User: How does this nanobody sit on its target, a VOC family protein?
Target: MSRVTPPLFKRIDCVRLPVSDLESGLSFYRDNLGLELIWRTEDSAGLRLPNDESEIVLYTEDRGEEIDITVESADEAARSFESARGEVVVQPFDIGIGRCVVVKDPWGNELVLLDNSKGRLVTDAGLNVVGVDKL
Starting design: QVQLVESGGGLVQPGRSLRLSCAASGYLSRQGRIAWYRQAPGKQRELVASISYKGSTTYADSVKGRFTISRDNGKNTVYLQMNSLKPEDTAVYYCNVERFEYWGQGTQVTVSS

This is the structural model for those sequences.
């Protein structure tokens, strides 16, 4: 009898890439490389890949790349990650679209695990994020 | 361990000044946009001021000209300088990491003669 552990990770939500200036980043990724802008704020922007739900997210913080991964439940994922001998760096907490947990694997790689339990982003005609709609 | 800690609150007379600090540690020490909110008794929490990582600021109309938000990224700290304090500024002041909607515990500011 085999035991099959359901996959904890459902998909890559996004890879967040730091840029020094959002408009310069959009010039490079949207205008010159053709990625589709689907949402923006003052400090960040989401770019959709063709035929994929995953995003490239440009952001203006002075930190490295970040990998955000969609899970079914951030609270359950925190427990599963610890059970697999990973570390919970930030306990589960609310974000606009759901809940989020920050974890670190045994090799020191930080991952952001999130769910969409609260809703989806709302944008205006200019793709500026103006809120979150409940599901 | 991850924390977002407000400090600098207290009891002051009208017209005086206070400087609040919001210090981030752990994962939050690399914070982006940070905001100060306040909540007076019986009122809803309201935005006071925010600052982006690069220093772009916003202010509520009720505090514009009296309050200044600033940051020192080398110390992972955001400040709120509150001048010309009025009794209506009495509230618990919270800092917030906007990307994560992460909140500190708050610091009490009381303006009373």
């Amino acid at each position: 009898m085999s035991r099959v552990t359901p996959p904890l990770f459902k998909r890559i939500d996004c890879v967040r890439l730091p840029v020094s200036d959002l408009e310069s980043g959009l010039s490079f990724y949207r205008d010159n490389l053709g990625l589709e802008l689907i949402w923006r704020t003052e400090d960040s922007a989401g770019l959709r890949l063709p035929n994929d739900e995953s995003e490239i997210v440009l952001y203006t913080e002075d930190r490295g790349e970040e990998i955000d991964i969609t899970v079914e439940s951030a609270d359950e994922a925190a427990r599963s990650f610890e059970s697999a001998r990973g570390e919970v760096v930030v306990q589960p907490f609310d974000i606009g679209i759901g809940r989020c947990v920050v974890v670190k694997d045994p090799w020191g790689n930080e991952l952001v695990l999130l769910d969409n339990s609260k809703g989806r982003l709302v944008t205006d005609a200019g793709l500026n994020v103006v809120g979150v709609d409940k599901l | 361990q991850v924390q977002l800690v407000e400090s600098g609150g207290g009891l002051v007379q009208p017209g005086r000044s206070l400087r609040l600090s919001c210090a981030a540690s752990g994962y939050l020490s690399r914070q982006g946009r940070i905001a100060w909110y306040r909540q007076a008794p019986g009122k809803q929490r309201e935005l006071v001021a925010s600052i982006s990582y690069k220093g772009s600021t916003t202010y509520a109309d009720s505090v514009k000209g009296r309050f200044t938000i600033s940051r020192d990224n080398g110390k992972n700290t955001v400040y709120l300088q509150m001048n010309s304090l009025k009794p209506e500024d009495t509230a618990v002041y919270y800092c917030n990491v906007e990307r994560f909607e992460y909140w500190g515990q708050g610091t009490q500011v009381t303006v009373s003669s």

Reply: The structures and binding changes here are computed, not measured in the lab. Numbering is sequential along each chain, without an antibody scheme.

The binder's Val2, Tyr27, Phe100 and Tyr102 cover a hydrophobic patch formed by the target's Val90, Phe93, Ile95 and Val102. In CDR3, the binder's Arg99 forms salt bridges with target Glu66 and Asp68, while in CDR1 its Arg33 pairs with target Glu42 and Asp43. Each variant is compared with the template, the best design so far.

User: What does Y27H do in CDR1?

Reply: It is predicted to weaken binding. The binder's Tyr27 rests against target Val90 and Val102, and the smaller, more polar histidine may cover them less well. The variant cannot be placed reliably, so its own contacts are unknown.

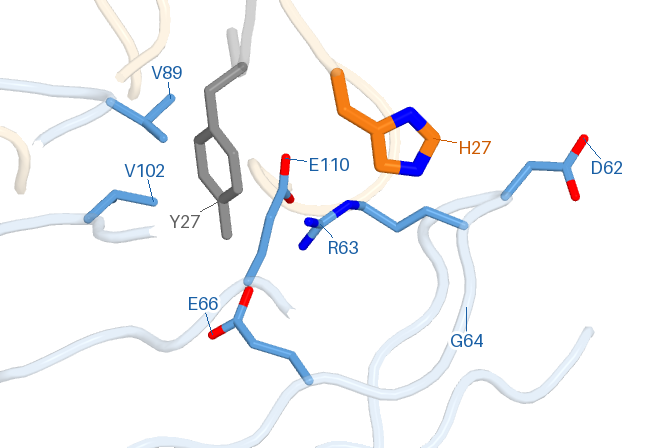
Y27H overlaid on the template's pose near target Glu66, Val102 and Glu110, with the old side chain gray, the new one orange and target residues blue. These views use one predicted model apiece and draw its polar contacts as dashes; the text follows the consensus of the predictions, so the two can differ.

User: And F100I, in CDR3?

Reply: Predicted affinity is lower. The binder's Phe100 lies against target Phe93 and Ile95. Isoleucine is also hydrophobic, yet leaves the pose uncertain, suggesting that the ring's reach or flat shape matters.

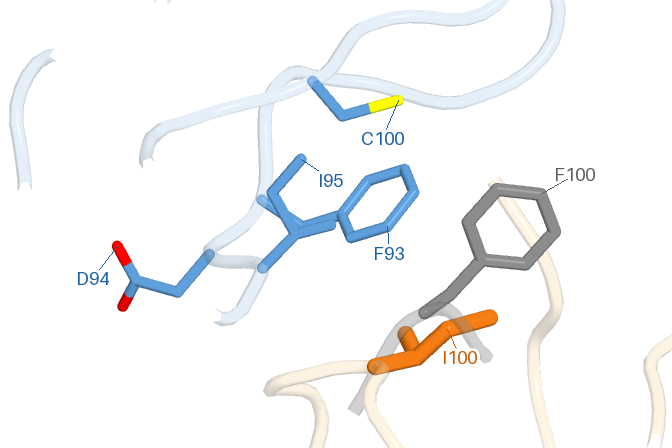
F100I overlaid on the template's pose beside target Phe93, Ile95 and Cys100.

User: What about S52H+R99Y, in CDR2 and CDR3?

Reply: This variant is predicted to bind more weakly, with no dependable pose. The binder's Ser52 only grazes target Asp43, whereas tyrosine cannot reproduce Arg99's salt bridges to target Glu66 and Asp68. That is a plausible cause, though neither replacement is tested alone.

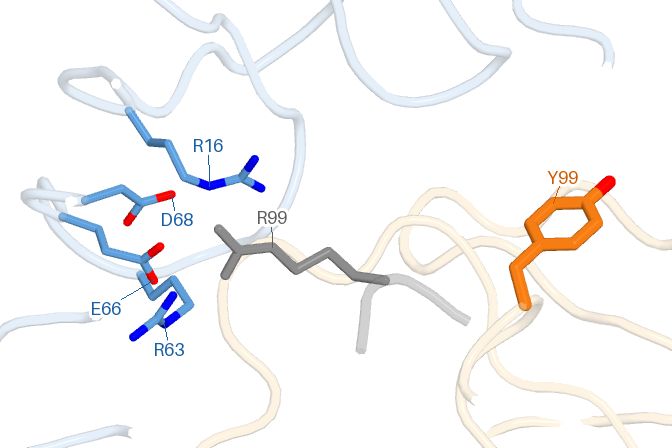
R99Y overlaid on the template's pose among target Arg16, Arg63, Glu66 and Asp68.

User: How does Y27Q+R30Y fare?

Reply: The pair is computed to be unfavorable. It removes the binder's ring from target Val90 and Val102, along with an arginine lying against the like-charged target Arg63. Any relief of repulsion apparently falls short, but the new arrangement is unresolved.

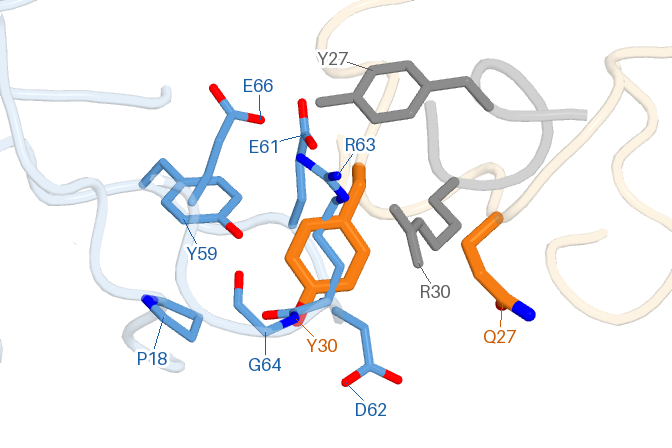
Y27Q+R30Y overlaid on the template's pose near target Glu61, Asp62, Arg63 and Glu66.

User: And R30S+G32D, also in CDR1?

Reply: Predicted affinity drops, and no clear binding mode emerges. The binder's Gly32 hydrogen-bonds through its backbone to target Glu61, so aspartate could bring two negative charges together. Losing Arg30's contact with target Arg63 may also contribute.

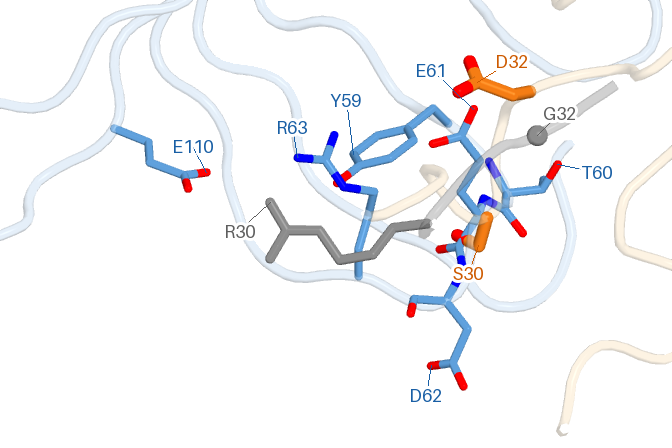
R30S+G32D overlaid on the template's pose near target Glu61, Asp62 and Arg63.

User: What happens with Y53K+E98R, in CDR2 and CDR3?

Reply: This variant is predicted to bind much more tightly and becomes the template. The binder's Glu98 has no stable contact, but Arg98 lies against target Thr41 and forms a salt bridge with Glu42. The binder's Arg33 gives up that partner and settles against target Asp43. Lys53 merely brushes target Glu61, where Tyr53 touched Asp62. Both replacements add positive charge near acidic loops, which probably helps, though their shares are not separated.

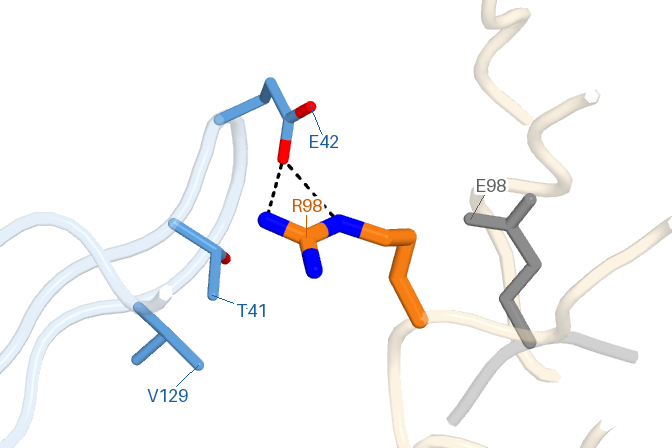
E98R with target Thr41, Glu42 and Val129.

User: What does S52N do?

Reply: It is predicted to strengthen binding and is carried forward. Where the binder's serine hardly reaches target Asp43, the longer asparagine makes a hydrogen bond. The binder's Lys54 and Arg98 also gain hydrogen bonds to the backbones of target Thr60 and Val129, respectively, so some benefit may be indirect.

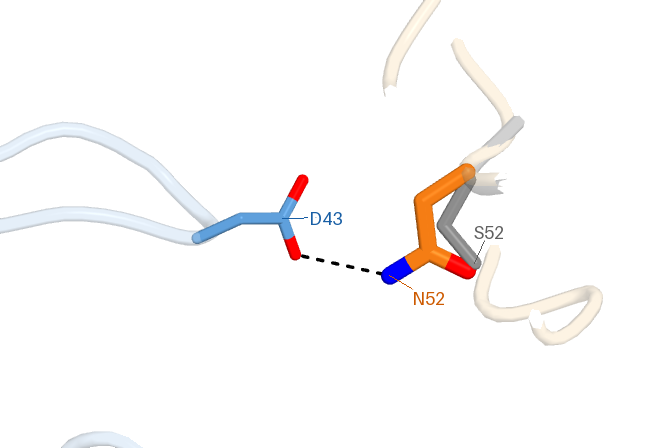
S52N beside target Asp43.

User: What about R30K+R99E?

Reply: Predicted affinity is far lower, and the pose becomes uncertain. In this template the binder's Arg30 has a salt bridge to target Glu110, which lysine might preserve. Glutamate at 99, however, would face target Glu66 and Asp68 with their own charge, making it the likelier culprit.

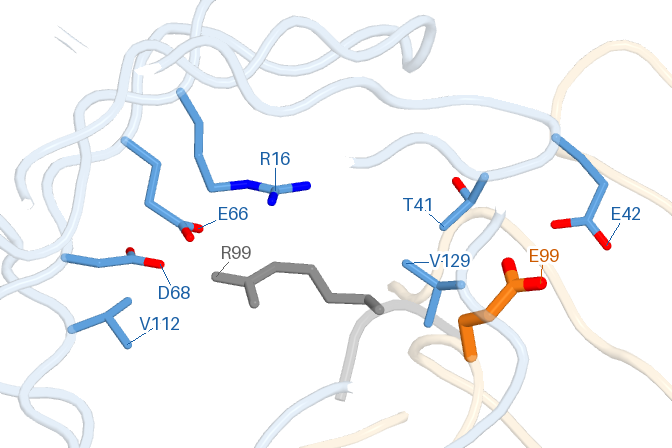
R99E overlaid on the template's pose near target Arg16, Glu66 and Asp68.

User: And G32N+E101F, in CDR1 and CDR3?

Reply: The pair is computed to be favorable, giving a new template. The binder's Glu101 touches target Val132, while Phe101 spreads across Leu121, Val129, Gly131 and Val132, a nonpolar surface that should suit a ring. Asn32 trades glycine's backbone hydrogen bond for a close fit against target Glu61. The binder's Lys54 loses its bond to target Thr60, and Phe100 its contact with target Cys100. Added hydrophobic burial could explain the gain, but neither replacement is isolated.

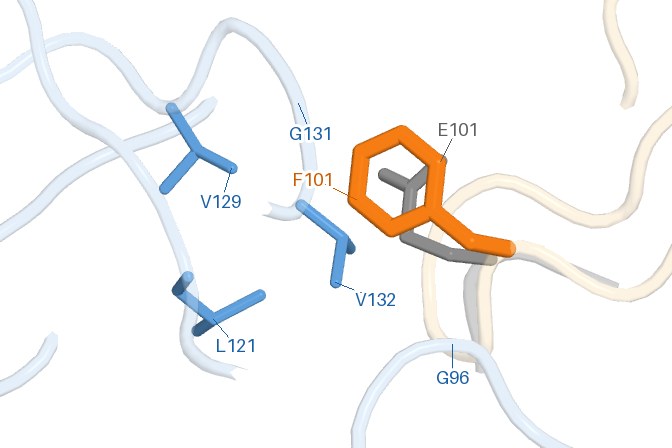
E101F with target Leu121, Val129, Gly131 and Val132.

User: How does Y27K+R98S compare?

Reply: It is predicted to bind far more weakly, without a trustworthy pose. The binder's Tyr27 now covers target Val90, Phe93 and Val102, an unpromising place for a charge. Serine, meanwhile, cannot keep Arg98's salt bridge to target Glu42.

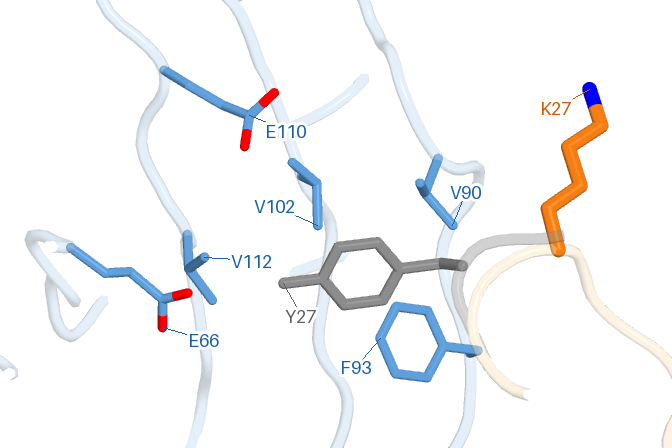
Y27K near target Val90, Phe93 and Val102.

User: What about N32H+F100Q?

Reply: Together they are predicted to weaken binding sharply. Polar glutamine replaces the binder's ring against target Phe93 and Ile95, and histidine adds bulk beside target Glu61. The placement is unclear, but the result fits the earlier sensitivity of position 100.

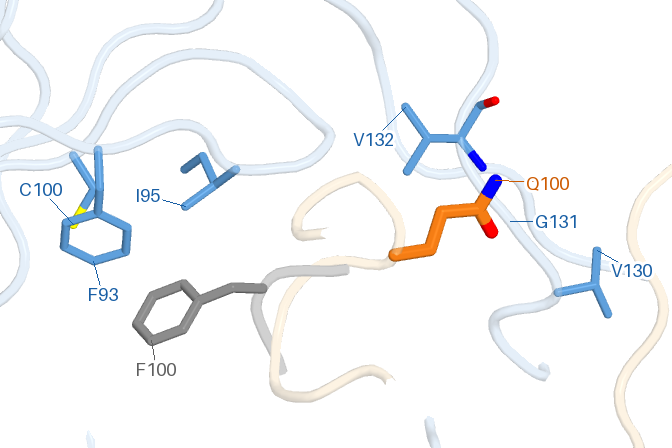
F100Q overlaid on the template's pose near target Phe93, Ile95 and Cys100.

User: And R30Y+R99Y?

Reply: This is computed to be strongly unfavorable, with no settled pose. Both binder arginines lie near target Arg63, but removing them forfeits salt bridges from 30 to target Glu110 and from 99 to Glu66 and Asp68. Those attractions seem to outweigh the repulsion.

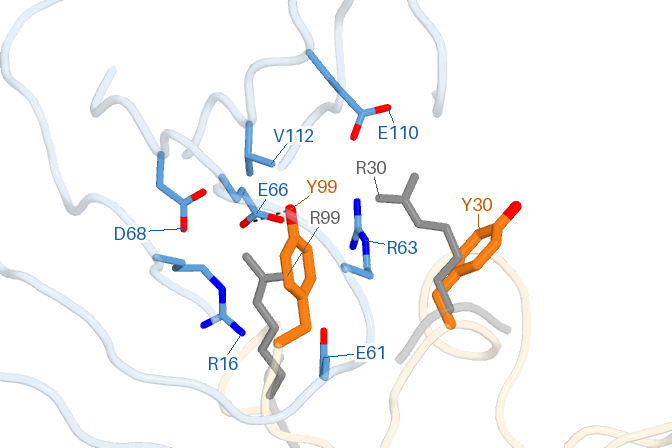
R30Y+R99Y among target Arg16, Arg63, Glu66, Asp68 and Glu110.

User: What does R98S do alone?

Reply: Predicted affinity is lower. The binder's Ser98 still touches target Thr41 and gains hydrogen bonds to Asp43 and Ser44, but the links to Glu42 and the Val129 backbone disappear. The binder's Arg33 and Asn52 also lose their bonds to target Asp43, and new hydrogen bonds elsewhere apparently fail to compensate. The drop is smaller than with Y27K+R98S, suggesting that Lys27 carries its own cost.

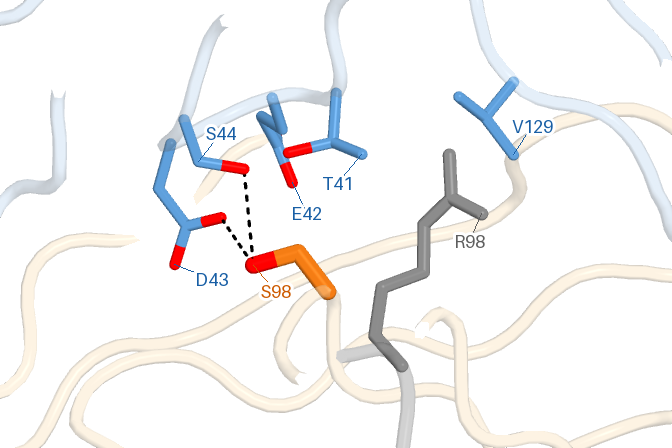
R98S with target Thr41, Glu42, Asp43, Ser44 and Val129.

User: And R33Y, in CDR1?

Reply: The variant is predicted to bind much more weakly. The binder's Tyr33 still touches target Asp43 but cannot form the salt bridge. The binder's Asn52 loses its bond to that aspartate, and Arg98 loses target Thr41 and Val129 while leaning on Glu42. Arg33 thus appears to help organize its neighbors.

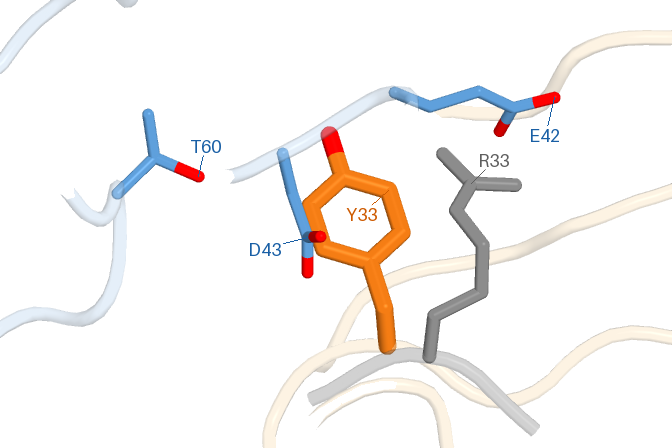
R33Y beside target Glu42, Asp43 and Thr60.

User: What happens with R99L+F100W?

Reply: Predicted affinity falls steeply, and the binder's placement is doubtful. Leucine has no charge to offer target Glu66 and Asp68, and tryptophan may be too bulky against target Phe93 and Ile95. The pair cannot show whether tryptophan alone is tolerated.

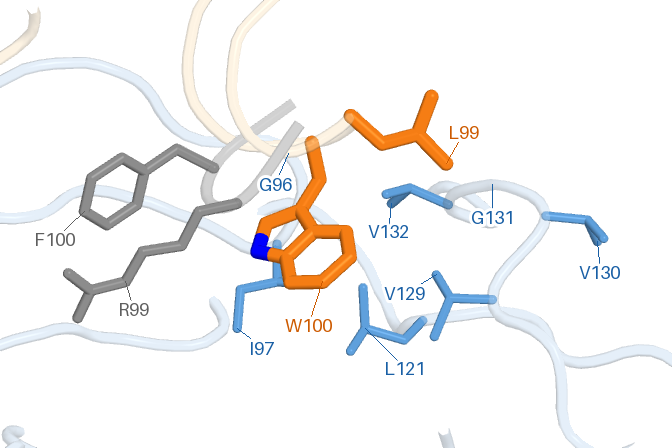
R99L+F100W overlaid on the template's pose near target Gly96, Ile97, Leu121 and Val129.

User: And N32R+F100S?

Reply: These replacements are predicted to weaken binding greatly, leaving no reliable pose. Arginine at binder position 32 might pair with target Glu61 or crowd it. Serine at 100 removes the ring from target Phe93 and Ile95, a loss consistent with the other results there.

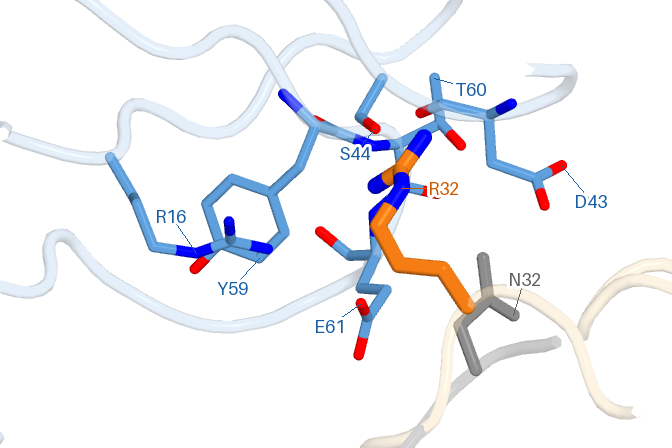
N32R overlaid on the template's pose near target Asp43, Tyr59, Thr60 and Glu61.

User: Which design comes out best overall?

Reply: The one carrying G32N+S52N+Y53K+E98R+E101F. It is predicted to bind much more tightly than the start, although confidence in its modelled interface is only moderate.
Final design: QVQLVESGGGLVQPGRSLRLSCAASGYLSRQNRIAWYRQAPGKQRELVASINKKGSTTYADSVKGRFTISRDNGKNTVYLQMNSLKPEDTAVYYCNVRRFFYWGQGTQVTVSS

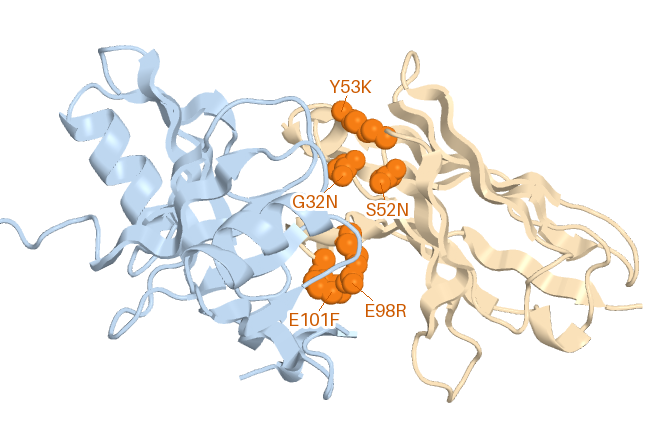
The whole final complex, with the target pale blue, the binder pale orange and side chains that differ from the start as orange spheres.

User: What does this target want from a binder?

Reply: The predictions favor aromatic rings on its hydrophobic surfaces and positive charge at its acidic sites. The binder's Tyr27 covers target Val90, Phe93 and Val102, and its Phe100 meets target Phe93 and Ile95. Phe101 suits the target patch around Leu121 and Val132, though its benefit is seen only alongside Asn32.

At the target's Glu42 and Asp43 loop, the favored binder residues are Arg33, Arg98 and the hydrogen-bonding Asn52, each supported by a single replacement. The binder's Arg99 and Arg30 also appear worth keeping for their salt bridges to target Glu66, Asp68 and Glu110, though that evidence comes from paired replacements.

The predictions argue against smaller or more polar side chains at binder positions 27 and 100, against neutralizing or reversing those arginines, and, more tentatively, against acidic residues facing the target's carboxylates.